Engineer: The target is the bacterial transcription antitermination protein NusB: MSNNRSKARAAALQGLYQWQLTGQDVDTIDVGFIFQGTRGIDQAYFQELLQGVPQQQQALDECLGPFLDRPINEVDPVECTILRIGAFELLFRSDIPYRVVLNEAIELAKRFGAEHGHRYVNGILDKVARKVRAIEFQAQASRRRLQTQR

The starting design is a 74-residue minibinder: MRERIRRIRLVLARLYSLRDEIDEEELREYFAELGLPPEGEEILRIIRSRGKRFRDLTLSEEFEVLREYERRVR

Modelled complex:
Amino acid sequence: MSNNRSKARAAALQGLYQWQLTGQDVDTIDVGFIFQGTRGIDQAYFQELLQGVPQQQQALDECLGPFLDRPINEVDPVECTILRIGAFELLFRSDIPYRVVLNEAIELAKRFGAEHGHRYVNGILDKVARKVRAIEFQAQASRRRLQTQR
Amino acid sequence: MRERIRRIRLVLARLYSLRDEIDEEELREYFAELGLPPEGEEILRIIRSRGKRFRDLTLSEEFEVLREYERRVR
Repeated sequence: MSNNRSKARAAALQGLYQWQLTGQDVDTIDVGFIFQGTRGIDQAYFQELLQGVPQQQQALDECLGPFLDRPINEVDPVECTILRIGAFELLFRSDIPYRVVLNEAIELAKRFGAEHGHRYVNGILDKVARKVRAIEFQAQASRRRLQTQR
Repeated sequence: MRERIRRIRLVLARLYSLRDEIDEEELREYFAELGLPPEGEEILRIIRSRGKRFRDLTLSEEFEVLREYERRVR
């Protein structure tokens, strides 16, 4: 089941990359090429990302902006798209643990991005997670300290 | 022209999902069928100049090819 969501994220990345590059409405993006040869995609989650990221773009960019070293429209579009997916999950999918969000974003960056892009993505999303998932971060740190003491 | 560049961006983004199944001749034919034969030849030249094949590109590398193409046609 988690692999089905990982495939949905990868498919959404490709659709959102097209959206970002062309400026066309997301409803006009031909996603048929993305699905060829792919099985087990969580279709509902794919659609949630593909529709939700453009719908929430302003909120996502405002969330990311304080942690970027340049305007978001000057970020590599593959990394930009991955950052927006990650920010969407951190802000709007609190049922997904922040470690899963970060790990999935790193895997997308390794698969689709430039060399070393995964470090950039991880650094930005870690800062976002610390801000918007503060309670979850604190609970995780406390569990590690208890385990280390034993 | 901006519209021509938009169409090239869309073509390459759509074909990324199929890149393992598309060789250089098929990519050339796809551009030709869309009315973009010289653009396809220039894209292939840029990919070759990077020591790569279309199937070997990551999505970021494909974007770099697009950026180089846009610089050449300005």

Where is the site?

Analyst: It spans NusB's helical residues from Leu13 to Thr22, the area around Asp30 and Phe33, and the stretches Asp76 to Glu79 and Arg111 to Ala114. Every structure and binding verdict here comes from computation, not experiment. The starting binder cannot be placed reliably on the target.

Engineer: What does S17T/L59F do?

Analyst: Predicted binding is reduced. The mutations add a methyl group in a binder loop and an aromatic ring in helix 4, but the placement stays uncertain, so contacts offer no explanation. The start remains the incumbent.

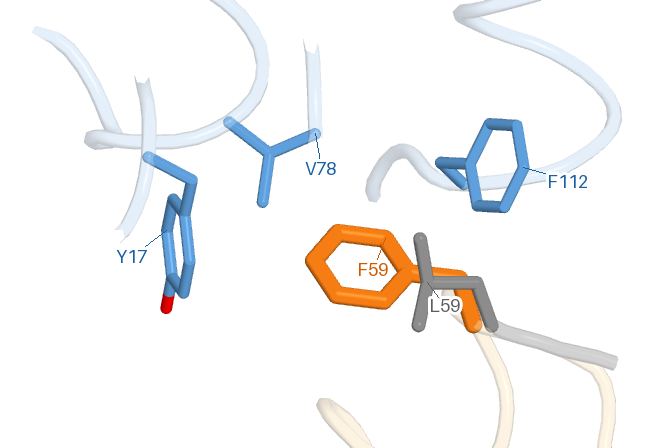
L59F near target Tyr17, Val78 and Phe112, with the old binder laid onto the new pose; in close-ups, old side chains are gray, new ones orange and target residues blue. Throughout, dashed lines are the polar contacts of just the one model drawn; the text counts only contacts that most of the models share.

Engineer: And E62N/F63Y, both in helix 4?

Analyst: That variant is superior by the score and becomes the incumbent. A credible pose appears, with binder Tyr63 against target Tyr17, Leu21 and Pro77, and binder Asn62 grazing Tyr17. A ring suits that largely nonpolar patch, but the parent has one too. Removing a charge or adding a hydroxyl could each matter.

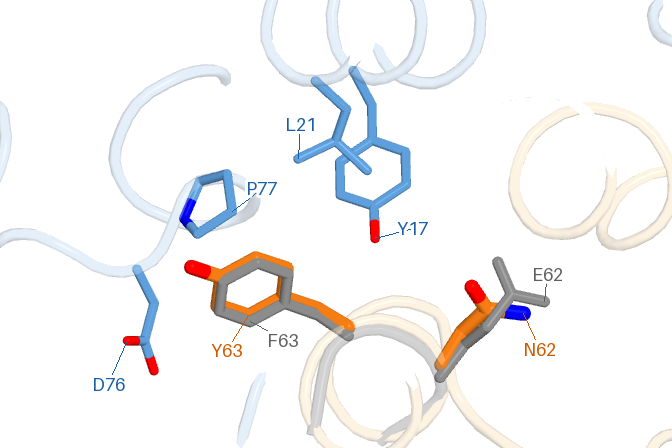
F63Y and E62N with target Tyr17, Leu21, Asp76 and Pro77.

Engineer: How does Y30R/R67K fare?

Analyst: Predicted binding is improved, and both mutations carry forward. In binder helix 2, Tyr30 brushes target Phe33, whereas Arg30 has no lasting contact. In helix 4, Lys67 just reaches target Asp76, which Arg67 does not. Opposite charges may help, but such faint contacts explain little.

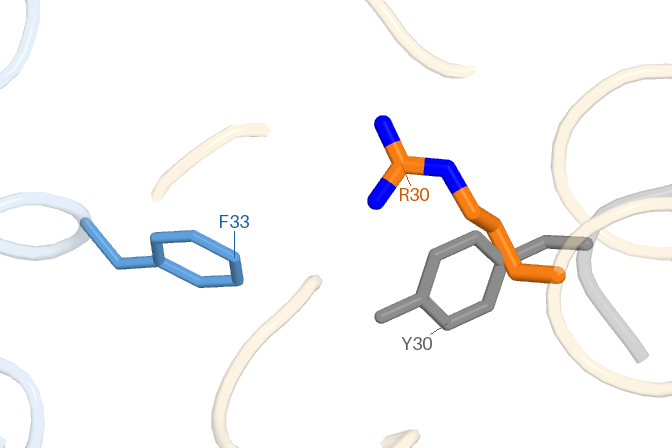
Y30R with target Phe33.

Engineer: What about L66I?

Analyst: It is computed to be favorable and joins the incumbent. Leu66 in binder helix 4 rests against target Leu21, while Ile66 only skims Leu21 and Tyr17. Elsewhere, binder Leu10 meets target Gln18, and both Asn62 and the Tyr63 backbone gain hydrogen bonds to target Tyr17. The differently branched side chain perhaps lets its neighbors settle closer.

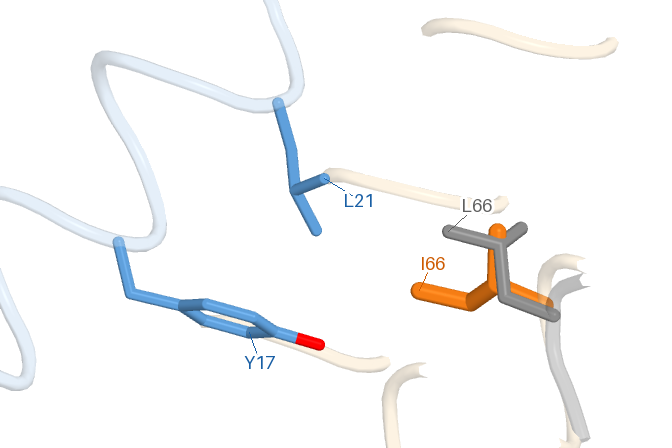
L66I with target Tyr17 and Leu21.

Engineer: What happens with S17P/L18I, in the loop after helix 1?

Analyst: Predicted binding is improved, making this the incumbent. Binder Ser17 hydrogen-bonds to target Gln14; Pro17 instead lies against Gln14 and Phe33. Binder Ile18 keeps the leucine's contact with Phe33 but loses target Gln36, and Asn62 now nestles against target Tyr17. Proline may stiffen the loop while offering Phe33 a nonpolar surface, though neither mutation is isolated.

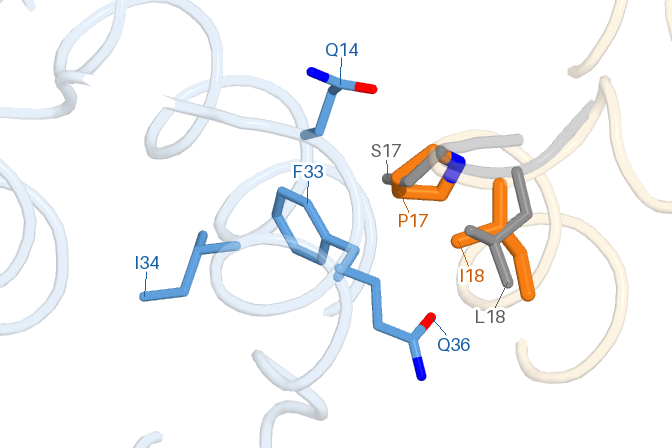
S17P and L18I with target Gln14, Phe33, Ile34 and Gln36.

Engineer: Where does Y63K land?

Analyst: It is far inferior by the score, and the incumbent stays. Binder Tyr63 covers target Tyr17, Leu21 and Pro77; with lysine, the whole pose becomes uncertain. A flexible, charged chain is probably a poor substitute for a broad ring on this patch.

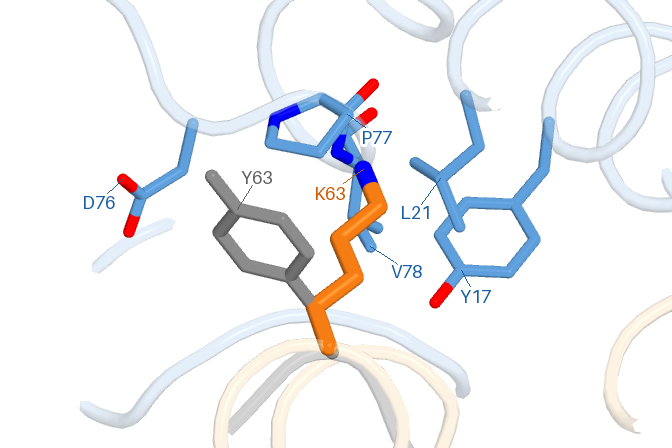
Y63K laid onto the earlier design's pose, with target Tyr17, Leu21, Asp76 and Pro77.

Engineer: And Y63V?

Analyst: Predicted binding is sharply reduced, so tyrosine stays. Valine still touches target Tyr17 and Pro77, but misses Leu21 and loses the backbone hydrogen bond to Tyr17. Binder Asn62 also stops leaning on Tyr17. Being nonpolar seems insufficient without the reach to span the patch.

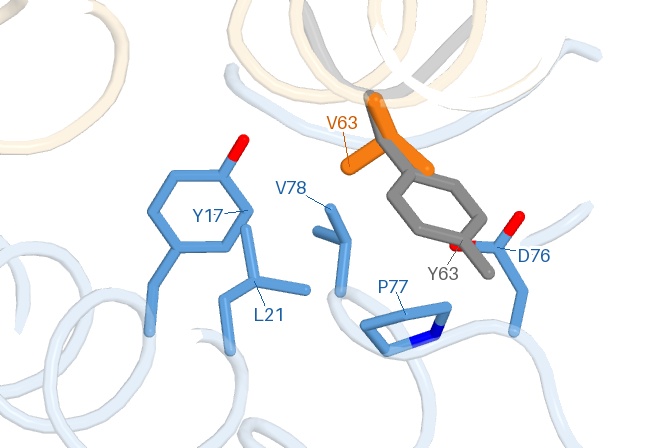
Y63V with target Tyr17, Leu21, Pro77 and Val78.

Engineer: What comes of S60P, in helix 4?

Analyst: It is computed to be strongly unfavorable and is dropped. Binder Ser60 makes a backbone-to-backbone hydrogen bond with target Phe112, further bonds to the backbones of Phe112 and Ala114, and sits against Gly113 and Ala114. Proline touches Phe112 and Gly113 but forms none of those bonds, plausibly because it lacks both an amide hydrogen and a hydroxyl. Binder Tyr16 also loses target Gln14 and Phe112, and Leu59 loses target Leu13.

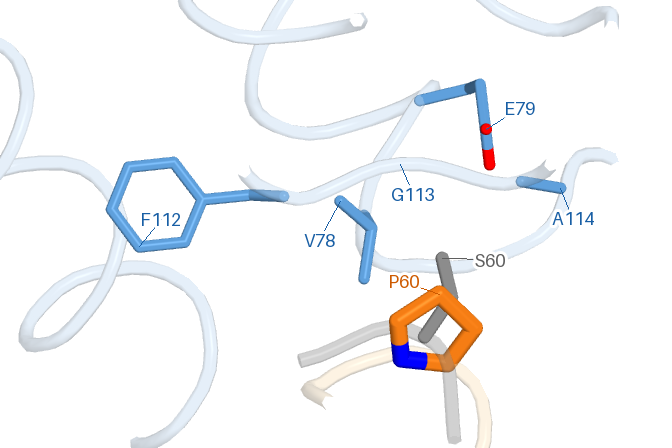
S60P with target Phe112, Gly113 and Ala114.

Engineer: How about Y63F?

Analyst: Predicted binding is essentially unchanged, and the incumbent keeps tyrosine. Phenylalanine preserves the backbone hydrogen bond and the contacts with target Tyr17, Leu21 and Pro77, adding Asp76, while binder Ser60 eases off target Ala114. In this background the ring appears to matter and the hydroxyl looks dispensable.

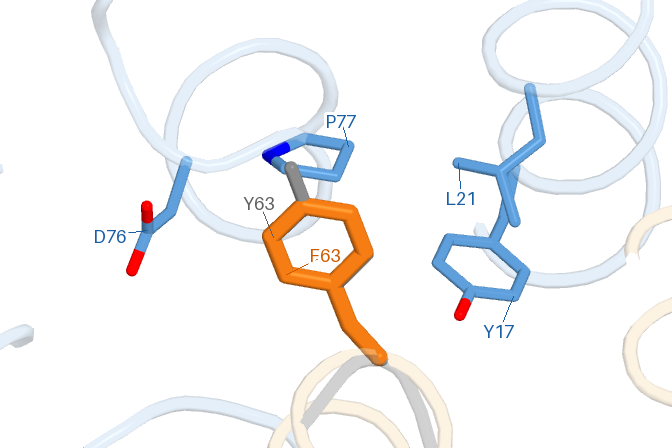
Y63F with target Tyr17, Leu21, Asp76 and Pro77.

Engineer: What does S60E/V73I give?

Analyst: The variant is far inferior by the score and is set aside. No dependable pose remains. Binder Val73, late in helix 4, has no regular target contact to lose, so suspicion falls on replacing the small, hydrogen-bonding Ser60 with a long acid. The pairing leaves that unproven.

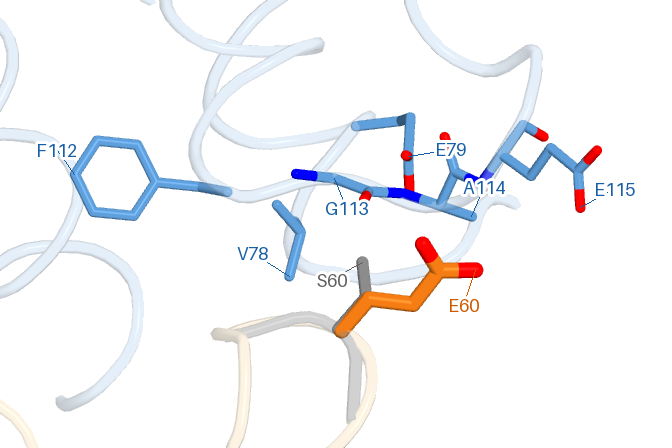
S60E laid onto the earlier design's pose, with target Glu79, Phe112, Gly113 and Ala114.

Engineer: And R9Q/Y63F?

Analyst: Predicted binding is greatly reduced, so the incumbent holds. Arg9, in binder helix 1, lies along target Leu21 and hydrogen-bonds to its backbone; the shorter glutamine hardly reaches it. Phe63 keeps Leu21 and Pro77, but both it and Asn62 lose target Tyr17, and binder Leu59 loses target Leu13. Since Y63F alone is neutral, R9Q is the likely cause, at least in this combination.

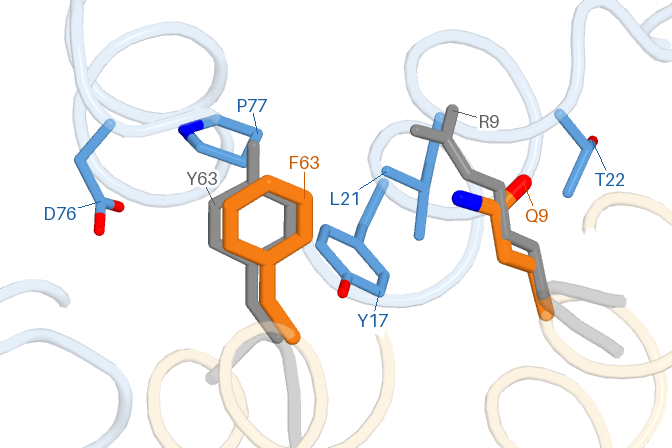
Y63F and R9Q with target Tyr17, Leu21, Thr22 and Pro77.

Engineer: What about R14N/S60E?

Analyst: That pair is computed to be very unfavorable and is not kept. In binder helix 1, Arg14 rests against target Asp30; Asn14 instead touches Phe33 and hydrogen-bonds to Gln18. Binder Glu60 retains the backbone-to-backbone bond with target Phe112, but loses serine's other hydrogen bonds and brings negative charge near target Asp76 and Glu79. Repulsion is plausible, although either mutation could contribute.

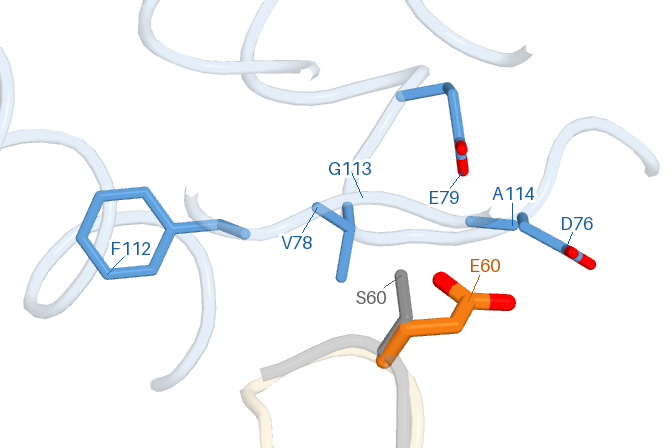
S60E with target Asp76, Glu79, Phe112 and Ala114.

Engineer: How does R14K/R19L turn out?

Analyst: It ranks far inferior by the score, leaving the incumbent in place. Binder Arg14 contacts target Asp30, and Arg19 in the loop grazes target Gln14; after the mutations, the binder has no reliable placement. Lysine preserves a positive charge and leucine removes one, but those modest contacts do not explain so large a drop.

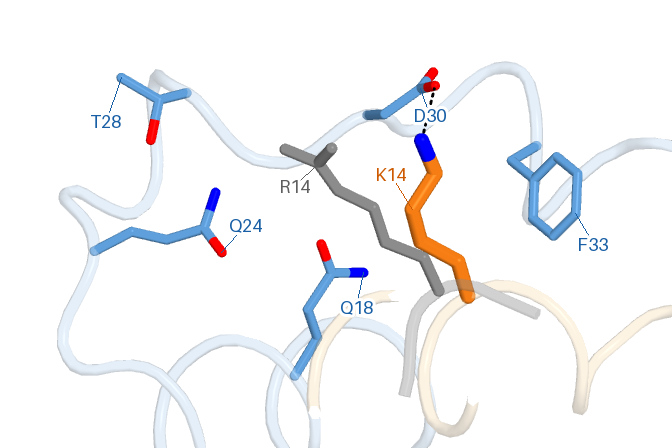
R14K with target Gln18, Gln24, Asp30 and Phe33.

Engineer: What is the verdict on P17E?

Analyst: Predicted binding is much reduced, and proline stays. Glutamate keeps the contacts with target Gln14 and Phe33, adds Ile34 and hydrogen-bonds to Gln14. Yet binder Arg14 loses target Asp30, Leu59 loses target Leu13, and Asn62 no longer lies against target Tyr17. Proline's rigidity may help position the wider interface, and a charge may sit poorly beside Phe33.

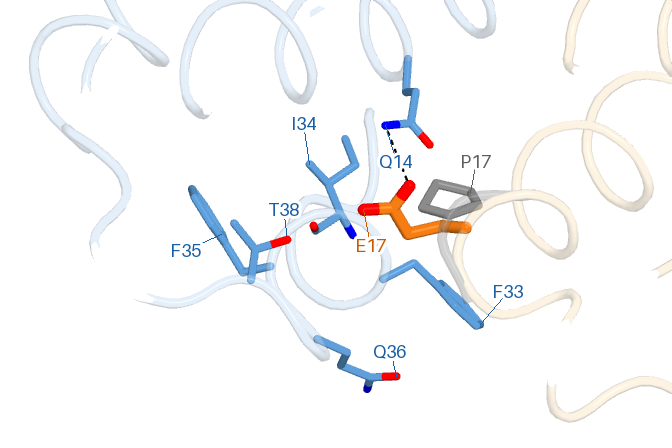
P17E with target Gln14, Phe33 and Ile34.

Engineer: And L10F/A13D, in helix 1?

Analyst: They are computed to be strongly unfavorable together and are discarded. Binder Leu10 touches target Thr22, while Phe10 finds no stable partner. Binder Ala13 fits against target Tyr17 and Gln18; Asp13 trades that for a hydrogen bond to Gln18. Binder Thr58 gains target Phe112 and Gly113, and Ser60 bonds to Asp76, but Arg6 loses Thr22, Arg9 its bond to Leu21, and Arg14 its Asp30 contact. Added bulk or charge seems to displace helix 1.

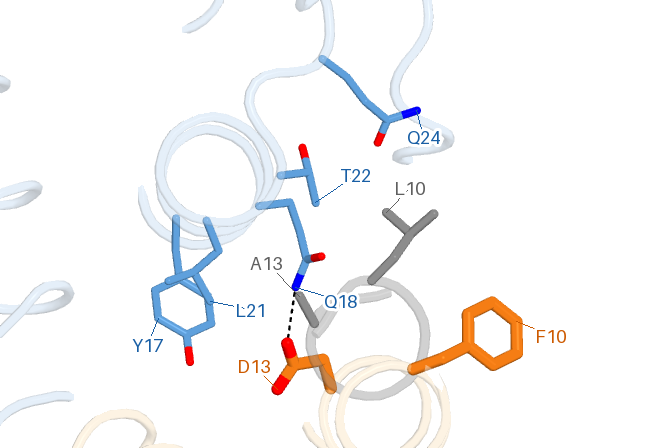
A13D and L10F with target Tyr17, Gln18 and Thr22.

Engineer: What does R9I/R14I do?

Analyst: This variant is inferior by the score, so both arginines stay. Binder Ile9 still touches target Leu21, but its side chain cannot hydrogen-bond to the backbone there. Ile14 exchanges target Asp30 for Phe33. Binder Arg6, Thr58 and Leu59 gain contacts with target Thr22, Phe112 and Gln14, respectively, while Asn62 loosens against Tyr17. The new contacts apparently fail to repay the lost ones.

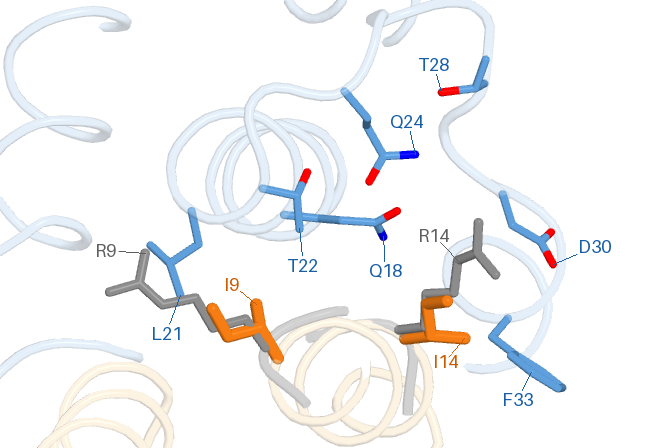
R14I and R9I with target Leu21, Asp30 and Phe33.

Engineer: How about R14K/Y63M?

Analyst: Predicted binding is reduced, and the incumbent stands. Binder Lys14 keeps target Asp30, now with a salt bridge, and adds Phe33; Lys67 forms a salt bridge with target Asp76. Met63 retains tyrosine's partners and backbone hydrogen bond. The contacts do not account for the decline, though flexible methionine might fit less snugly than a ring.

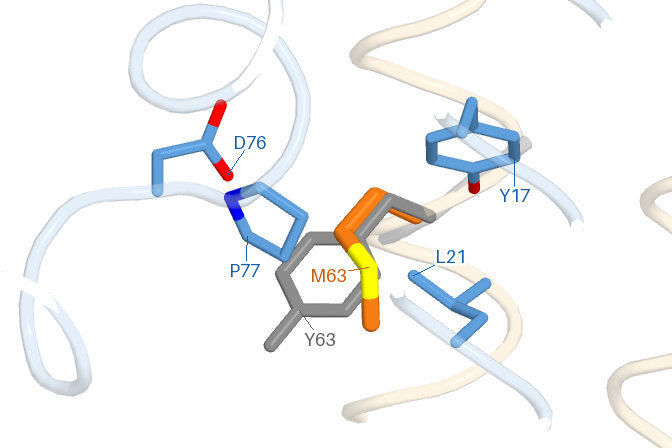
Y63M with target Tyr17, Leu21 and Pro77.

Engineer: And R14N/S60W?

Analyst: It is computed to be highly unfavorable and is dropped. Binder Asn14 gives up target Asp30 for glancing contacts with Gln18, Gln24 and Phe33. Trp60 spreads onto target Asp76, Val78 and Glu79 and keeps the backbone-to-backbone bond with Phe112, but loses serine's other hydrogen bonds. Binder Tyr63 gains Asp76, while Arg6 slips off target Thr22 and Asn62 loosens against Tyr17. Extra bulk may not replace precise bonding, though the two mutations cannot be separated.

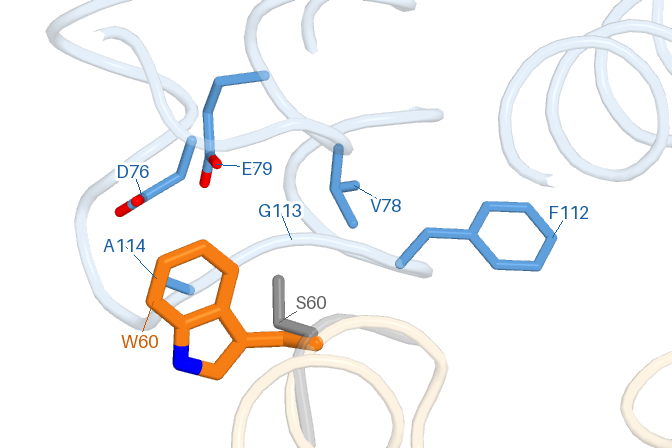
S60W with target Asp76, Val78, Glu79, Phe112 and Ala114.

Engineer: Which design comes out best overall?

Analyst: The incumbent carrying S17P/L18I/Y30R/E62N/F63Y/L66I/R67K. Its predicted binding is greatly improved over the start, and its modelled interface is confident.

Its sequence is: MRERIRRIRLVLARLYPIRDEIDEEELRERFAELGLPPEGEEILRIIRSRGKRFRDLTLSENYEVIKEYERRVR

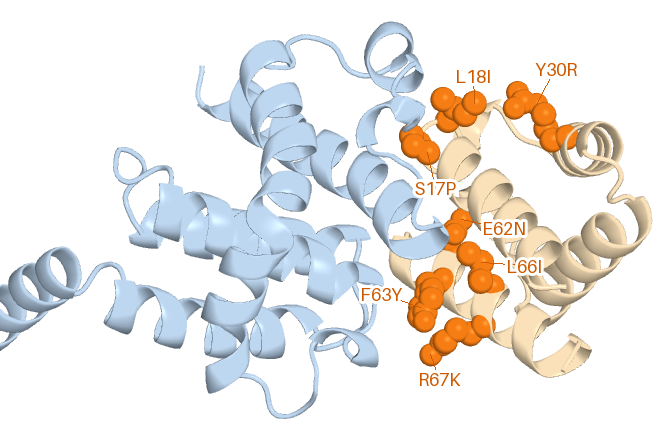
The whole final complex, with the target pale blue, the binder pale orange and side chains that differ from the start as orange spheres.

Engineer: So what does NusB want from a binder?

Analyst: In helix 4, the predictions favor an aromatic ring at binder position 63, spanning target Tyr17, Leu21 and Pro77. They favor a small hydrogen-bonding serine at 60, against the target backbone from Phe112 to Ala114. Between them, Asn62 bonds to target Tyr17, helped apparently by Ile66, while Leu59 fills a nonpolar patch of target Leu13, Tyr17, Val78 and Phe112.

In helix 1 and its loop, they favor Arg9 reaching the backbone of target Leu21, Leu10 beside Thr22, a small Ala13 against Tyr17 and Gln18, and Arg14 by Asp30, although that evidence comes from paired mutations. Binder Tyr16 bridges target Gln14 and Phe112, and the nonpolar Pro17 and Ile18 cover Phe33.

They disfavor lysine or valine at binder position 63, proline at 60 and glutamate at 17, and less certainly an acid or bulky ring at 60 and an acid at 13. A new hydrogen bond or salt bridge does not by itself improve predicted binding, especially when the rest of the interface loosens.